The target was the energy transducer TonB from Xanthocytophaga flavus.

Target sequence: MPEFPGGVQAMHSFFKKNLQWPSNKTDIGGVVFVNFLIKPDGSIVEPGIAKGLTPDFDAEAIRVIKLMPNWIYPENPDETQLQGMRCSLPIRFSQK

Starting antibody Fv, with VH and VL each numbered sequentially: VH: EVQLQQSGAELVKPGASVKLSCTASGFNLINFQMHWVKQRPEKGLEWIGRIYYENGKAKYDPKFQDKATITADTSSNTAYLQLSSLTSEDTAVYYCAGYFIGGLAYWGQGTTLTVSS VL: DIQMTQSPASLSASVGETVTITCRASGNIKSTLAWYQQKQGKSPQLLVYNANYLADGVPSRFSGSGSGTQYSLKINSLQPEDFGSYYCQHSYVLPFTFGGGTKLEIK

Co-folded model of the target and the binder:
């Protein structure tokens, strides 16, 4: 599986740092499931909503997905990785 | 709402083949991973394999490589698990599950397969 | 292949007790660990993903911890609805193997 640079802990730190609460939202939050294609060079393209929460949370999730660094494929890529891999990711909006 | 609906129970003879289905609703699975999991009576969960809908490519645990074939039909949002050369060891509940990075977040209700002469 | 060693295989506890279940991976899985609960006759349900993140709707008395090769699931103040079977699974490299399971029984 391709991974975010620094692994899953770095990925969650990235979202904690970059996610913003949308305007006019309550403090309840929730999870938006996004998808995107990870190209063989690690770049992220075709972001979309797999399962949304609200239009405002969905838009914020997409915005932050577009800010992600290139992901890292393992050194021994399989046939699937040579064409790129589509991944789905939960984006949690929680109050701090 | 996301739901994974699996096909009904199957009773089959040794040596036969069977094809189990899993239909998703509530989101588009065209570019997601569907995983298949086996659970024999009184046993734990065993990962069988997964498929990407986008390119139809499946990957398997080596111990299922010659037993299982995972396919998908994106027009019906359905994944399939075909099991060949059935033996009593294939008697189990089979689950489909939707993978999101970090885990299998959505599970079907399971399909019971009984292989009996 | 990475193997998951889950312990204990079974556990009896009373309501209100705190229990801990562990998983050890045969190689570093970089916190790509999930925990599932399976009640008798039901499908598994995701409890924890990426080692320590609770799935939606999971009570805060559940918590996950660990990194590298050692991981734990803790259930504080055990409730009657918590008994059943628990499984860990890694998603670092193929195959995505499960632990052997822990059956949690109420005393």

All structures and binding effects described here were computed rather than measured.

## Candidate 1: VH I101L and VL L94M

When VH I101L and VL L94M were made together, predicted binding fell sharply. In the parent, VH Ile101 of CDR-H3 lay against target Trp71, Cys87 and Leu89 and shared a backbone hydrogen bond with Ser88, whereas VL Leu94 had no steady contact. The candidate could not be placed reliably on TonB. Losing the isoleucine was the likelier cause, although neither mutation was tested alone.

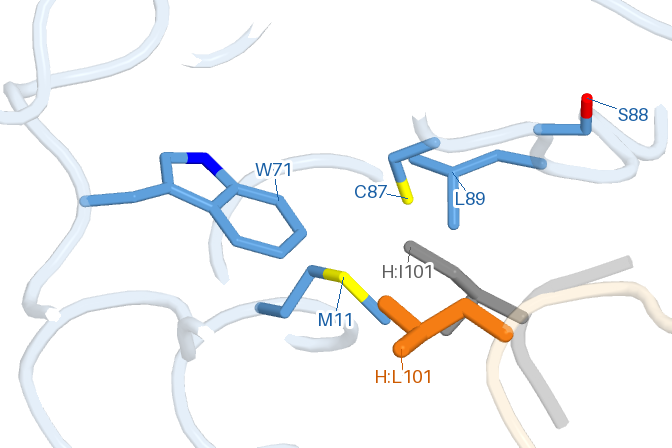
VH I101L beside target Trp71, Cys87, Ser88 and Leu89, with the old side chain gray, the new one orange and target residues blue. These views use one predicted model apiece and draw its polar contacts as dashes; the text follows the consensus of the predictions, so the two can differ.

## Candidate 2: VH F100I

The binding outlook for VH F100I was likely neutral. This CDR-H3 phenylalanine had rested on target Phe33 and Ser88; isoleucine kept both and also reached Pro90. An aromatic ring appeared dispensable, but the parent was retained.

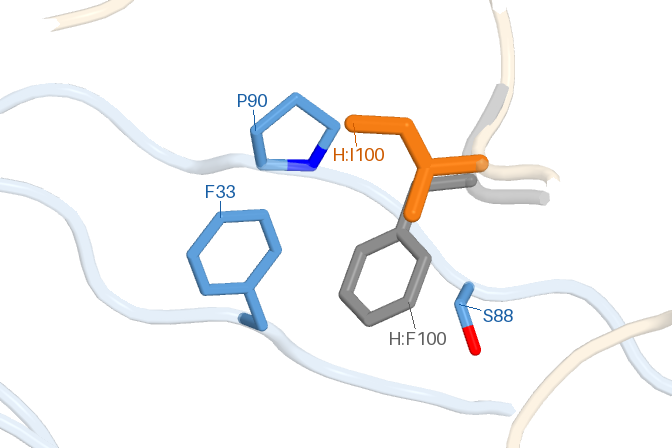
VH F100I with target Phe33, Ser88 and Pro90.

## Candidate 3: VL K30H

In the VL K30H variant, predicted recognition of TonB was far poorer. Lys30 in CDR-L1 had formed a salt bridge with target Glu3, and the histidine variant gave no dependable complex. Shorter and mostly uncharged, histidine probably could not sustain that pairing.

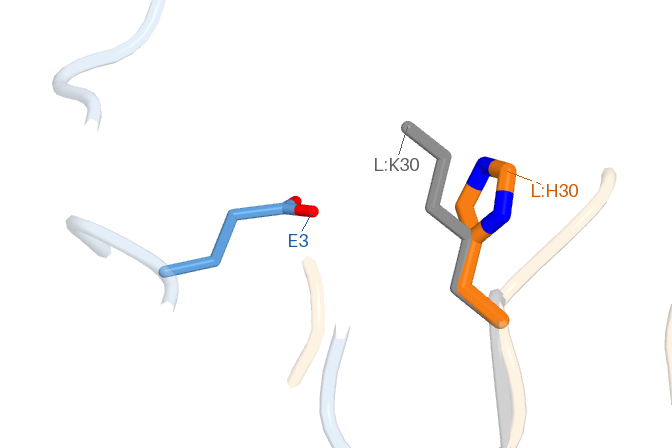
VL K30H laid onto the parent's pose, near target Glu3.

## Candidate 4: VL T32Y

With VL T32Y, predicted binding rose. The CDR-L1 threonine had only grazed target Val8. Tyrosine packed against it and hydrogen-bonded to target Glu3, while VL Asn50 gained a backbone hydrogen bond to target Gln9. The larger side chain seemed to span a gap that threonine left open, and this candidate became the parent.

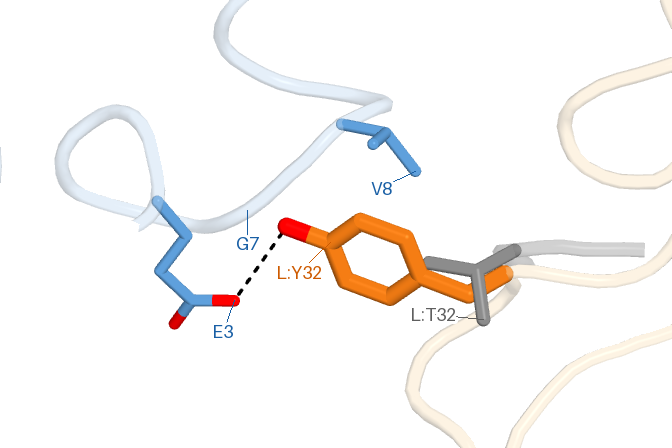
VL T32Y with target Glu3, Gly7 and Val8.

## Candidate 5: VH F100I on the new parent

Tried again alongside VL Tyr32, VH F100I had a likely positive binding outlook. Both side chains touched target Phe33, Ser88 and Pro90. Elsewhere, VH Phe27 lost contact with target Ala50 and Lys51, and VL Ser31 with target Gln9, so the contacts did not explain the gain. A mutation that had been neutral in one background was carried forward in another.

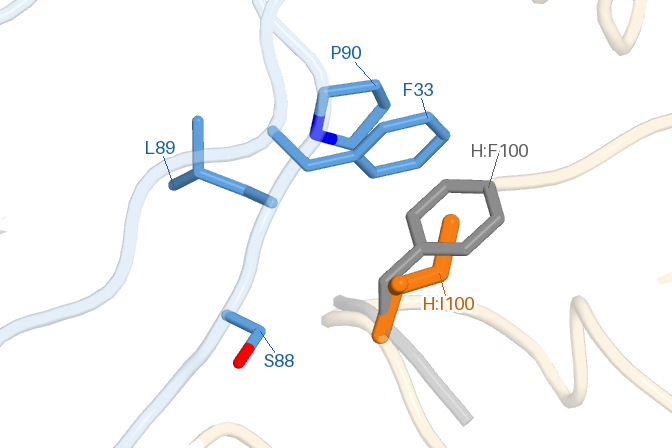
VH F100I with target Phe33, Ser88, Leu89 and Pro90.

## Candidate 6: VH N55F

Modelled recognition was poorer in the VH N55F variant. The CDR-H2 asparagine had hydrogen-bonded to the backbone of target Thr80; phenylalanine instead lay against Leu37, Gln83 and Gly84. VH Glu54 also came close to target Glu46. The lost bond and the repulsion between these acids may have outweighed the added packing.

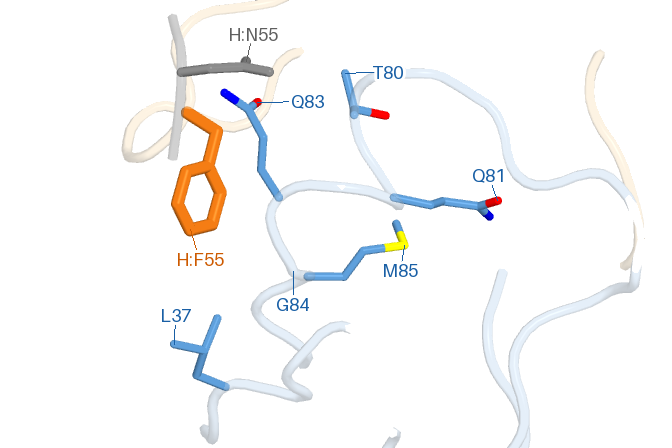
VH N55F with target Leu37, Thr80, Gln83 and Gly84.

## Candidate 7: VH I100L and VL N50Q

Combining VH I100L with VL N50Q greatly lowered predicted binding. Leucine retained target Phe33 and Ser88 but lost Pro90. In CDR-L2, glutamine preserved the asparagine's hydrogen bond to target His12 but not its packing against Val8. The pose shifted as well. Either lost nonpolar contact could have mattered, and this candidate could not separate them.

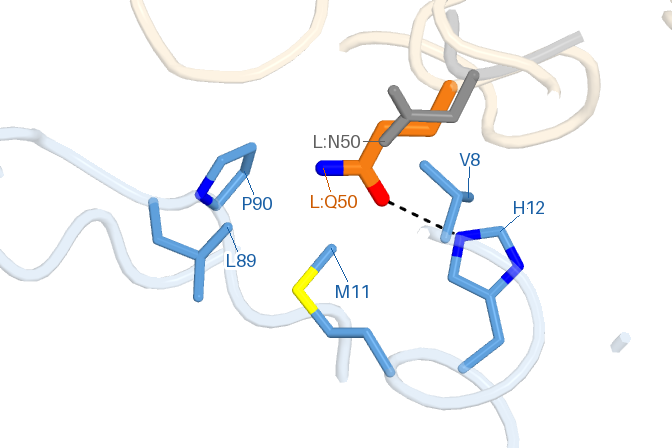
VL N50Q with target Val8, His12 and Pro90.

## Candidate 8: VH I101M

For VH I101M, the computed binding outlook was strongly negative. Methionine kept the contacts with target Trp71, Cys87 and Leu89 and the backbone bond to Ser88, and even added Met11, so the contacts offered no explanation. One possibility was that β-branched isoleucine favored the extended backbone needed to pair with the target strand, which would also fit the earlier result with leucine here.

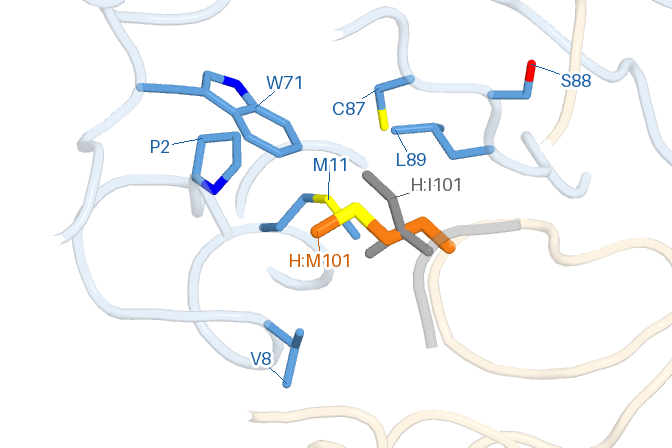
VH I101M with target Met11, Trp71, Cys87, Ser88 and Leu89.

## Candidate 9: VL Y32F

The VL Y32F variant was predicted to recognize TonB less well. Phenylalanine packed against target Glu3 and Val8, as tyrosine had, and also touched Met1. The missing hydroxyl may have suited the polar surroundings of Glu3, although tyrosine showed no hydrogen bond to the target in this parent.

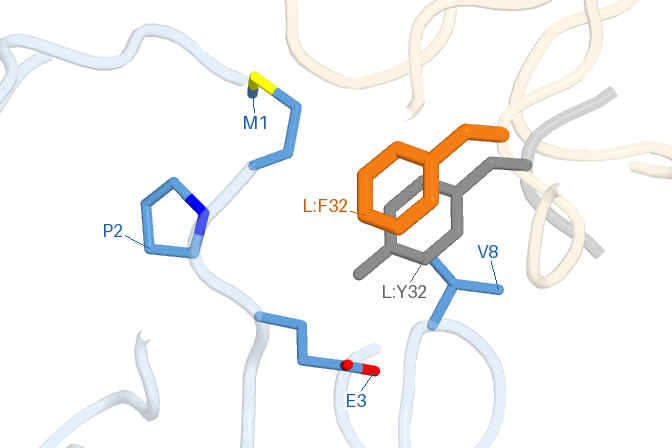
VL Y32F with target Met1, Pro2, Glu3 and Val8.

## Candidate 10: VH I100L and VL Y32T

When VH I100L was paired with the reversion VL Y32T, predicted binding dropped steeply. The parent's isoleucine had covered target Phe33, Ser88 and Pro90, and its tyrosine Glu3 and Val8. With both replaced, no trustworthy pose emerged, perhaps because two separate patches were disturbed at once.

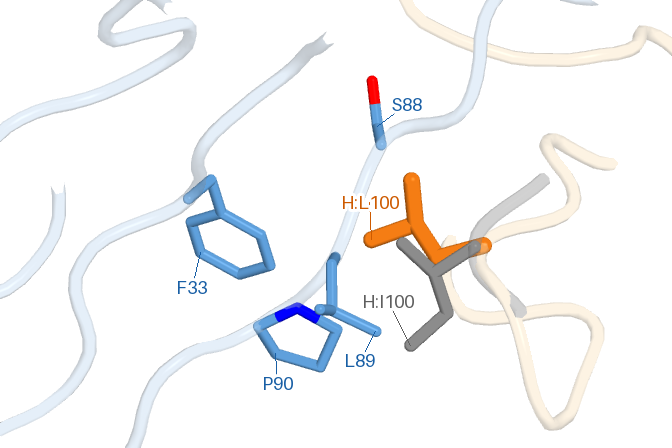
VH I100L, from the double mutant, with target Phe33, Ser88, Leu89 and Pro90.

## Candidate 11: VL Y49R

The expected effect of VL Y49R on binding was strongly negative. This framework tyrosine had lain against target His12 and Pro90. Arginine kept only Pro90, and neighboring VL Asn50 lost its hydrogen bond to His12. A flexible, charged chain was apparently a poor substitute for the flat ring, despite a new salt bridge between VH Arg50 and target Asp78.

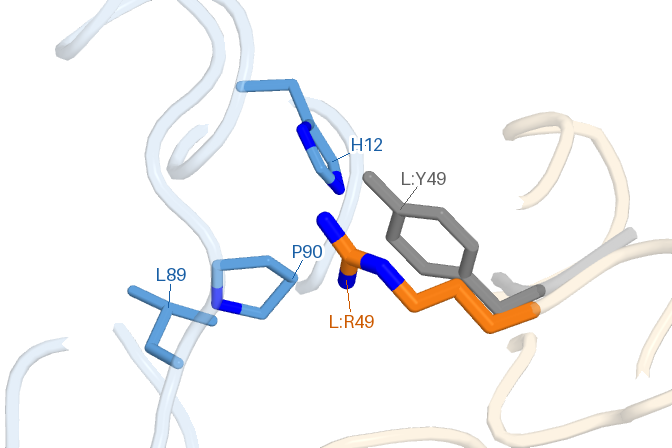
VL Y49R with target His12, Leu89 and Pro90.

## Candidate 12: VH I100L

In the variant carrying VH I100L alone, predicted recognition was far poorer. Leucine again held target Phe33 and Ser88 without Pro90, and VL Tyr49 lost that proline too. Moving one methyl branch thus seemed to loosen packing shared by both chains. This mutation could have accounted for the declines in candidates 7 and 10, though their other mutations were not thereby shown to be harmless.

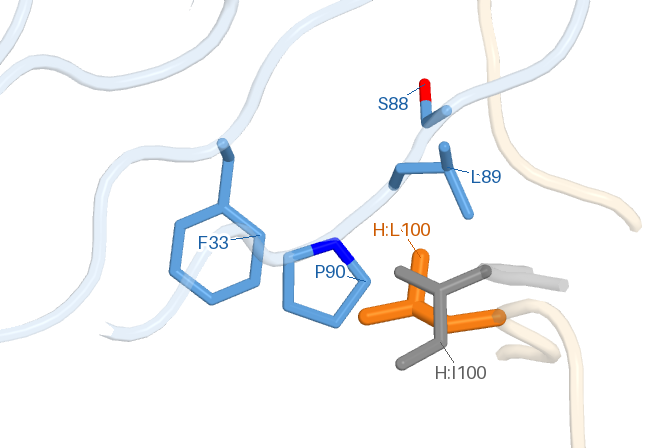
VH I100L with target Phe33, Ser88, Leu89 and Pro90.

## Candidate 13: VL Y32K

Introducing VL Y32K weakened predicted binding severely. Tyrosine had packed against target Glu3 and Val8, whereas the lysine variant had no well-defined placement. A nearby acid was evidently not enough to favor a positive charge, probably because the ring's packing was forfeited.

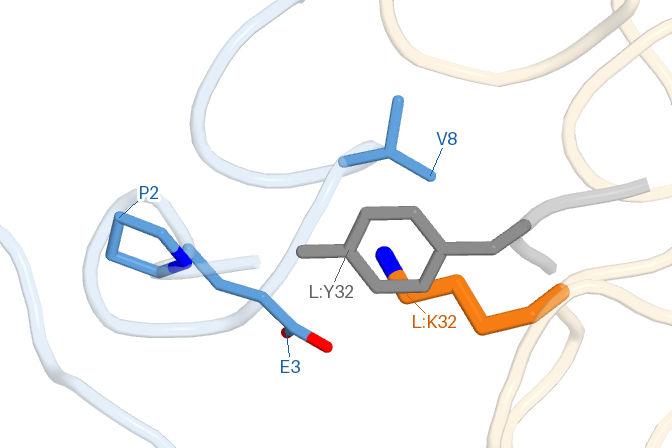
VL Y32K with target Pro2, Glu3 and Val8.

## Candidate 14: VL S31G and VL Y53D

Together, VL S31G and VL Y53D had a likely positive binding outlook. VL Ser31 had brushed target Val8 and Gln9, and glycine brushed only Val8. In CDR-L2, Tyr53 had hydrogen-bonded to target Gln9 and leaned on His12; aspartate both touched and hydrogen-bonded to His12, a suitable partner for a carboxylate.

The pose shifted, bringing VH Asn28 onto target Ala50 and VH Phe32 onto target Asn35 and Arg86, while VH Val2 and Asn31 lost contacts. The benefit could not be assigned to either mutation, and both passed into the new parent.

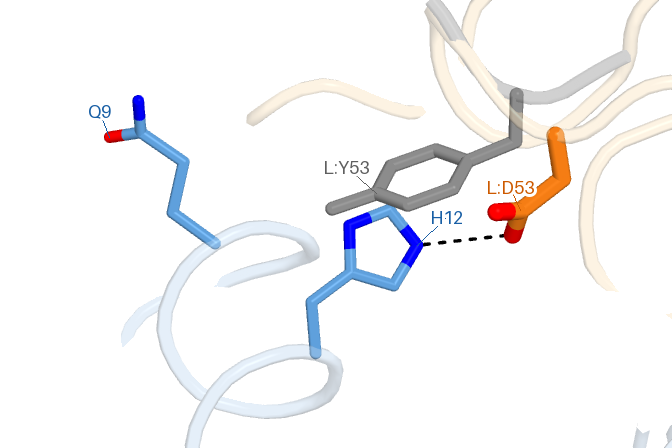
VL Y53D with target Gln9 and His12.

## Candidate 15: VH N28D and VL Y32R

With VH N28D and VL Y32R, modelled recognition was much poorer. Asn28 in CDR-H1 had touched target Ala50 and hydrogen-bonded to the backbone of Ile49; aspartate, which lacks the amide donor, made no lasting contact. Arginine kept target Val8, but exchanged tyrosine's packing against Glu3 and bond to the Phe4 backbone for a bond to the Pro2 backbone. Either change could have been responsible, and neither was kept.

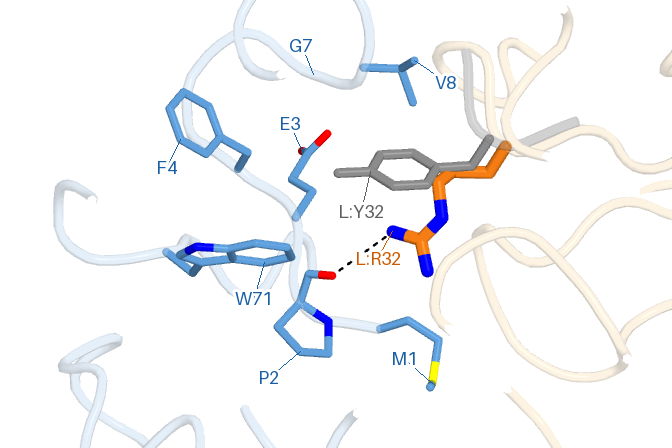
VL Y32R with target Pro2, Glu3, Phe4 and Val8.

## The resulting design

Candidate 14 was the best overall, with predicted binding far better than at the start. It carried VH F100I and VL S31G, T32Y and Y53D.

Final sequence: VH: EVQLQQSGAELVKPGASVKLSCTASGFNLINFQMHWVKQRPEKGLEWIGRIYYENGKAKYDPKFQDKATITADTSSNTAYLQLSSLTSEDTAVYYCAGYIIGGLAYWGQGTTLTVSS VL: DIQMTQSPASLSASVGETVTITCRASGNIKGYLAWYQQKQGKSPQLLVYNANDLADGVPSRFSGSGSGTQYSLKINSLQPEDFGSYYCQHSYVLPFTFGGGTKLEIK

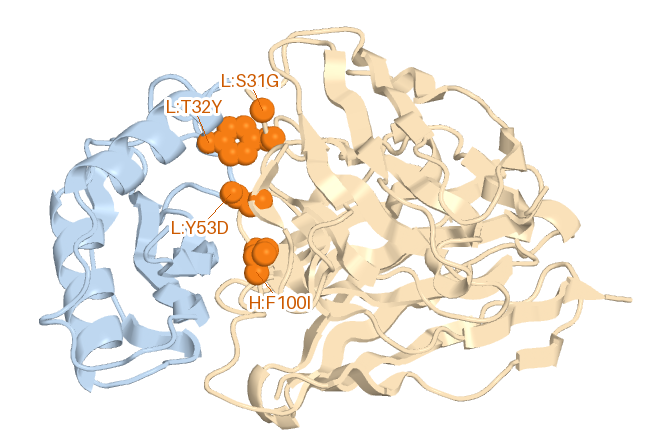
The final complex, with the target pale blue, the binder pale orange and side chains that differ from the start as orange spheres.

The predictions favored precisely shaped hydrophobic residues in CDR-H3: isoleucine at VH 100 against target Pro90, and isoleucine at VH 101 among target Phe36, Trp71, Cys87 and Leu89, its backbone paired with Ser88. They also favored tyrosine at VL 32 against target Glu3 and Val8, and at VL 49 against target Pro90. Around this core, the preferred polar partners were VL Lys30 for target Glu3, VH Asn55 for the target Thr80 backbone and, in combination with VL Gly31, VL Asp53 for target His12.

The changes to avoid were leucine at VH 100, methionine and probably leucine at VH 101, phenylalanine at VH 55 or VL 32, histidine at VL 30, and positive side chains in place of VL Tyr32 or Tyr49. Side-chain shape and well-placed polar groups appeared to matter more than simply adding contacts.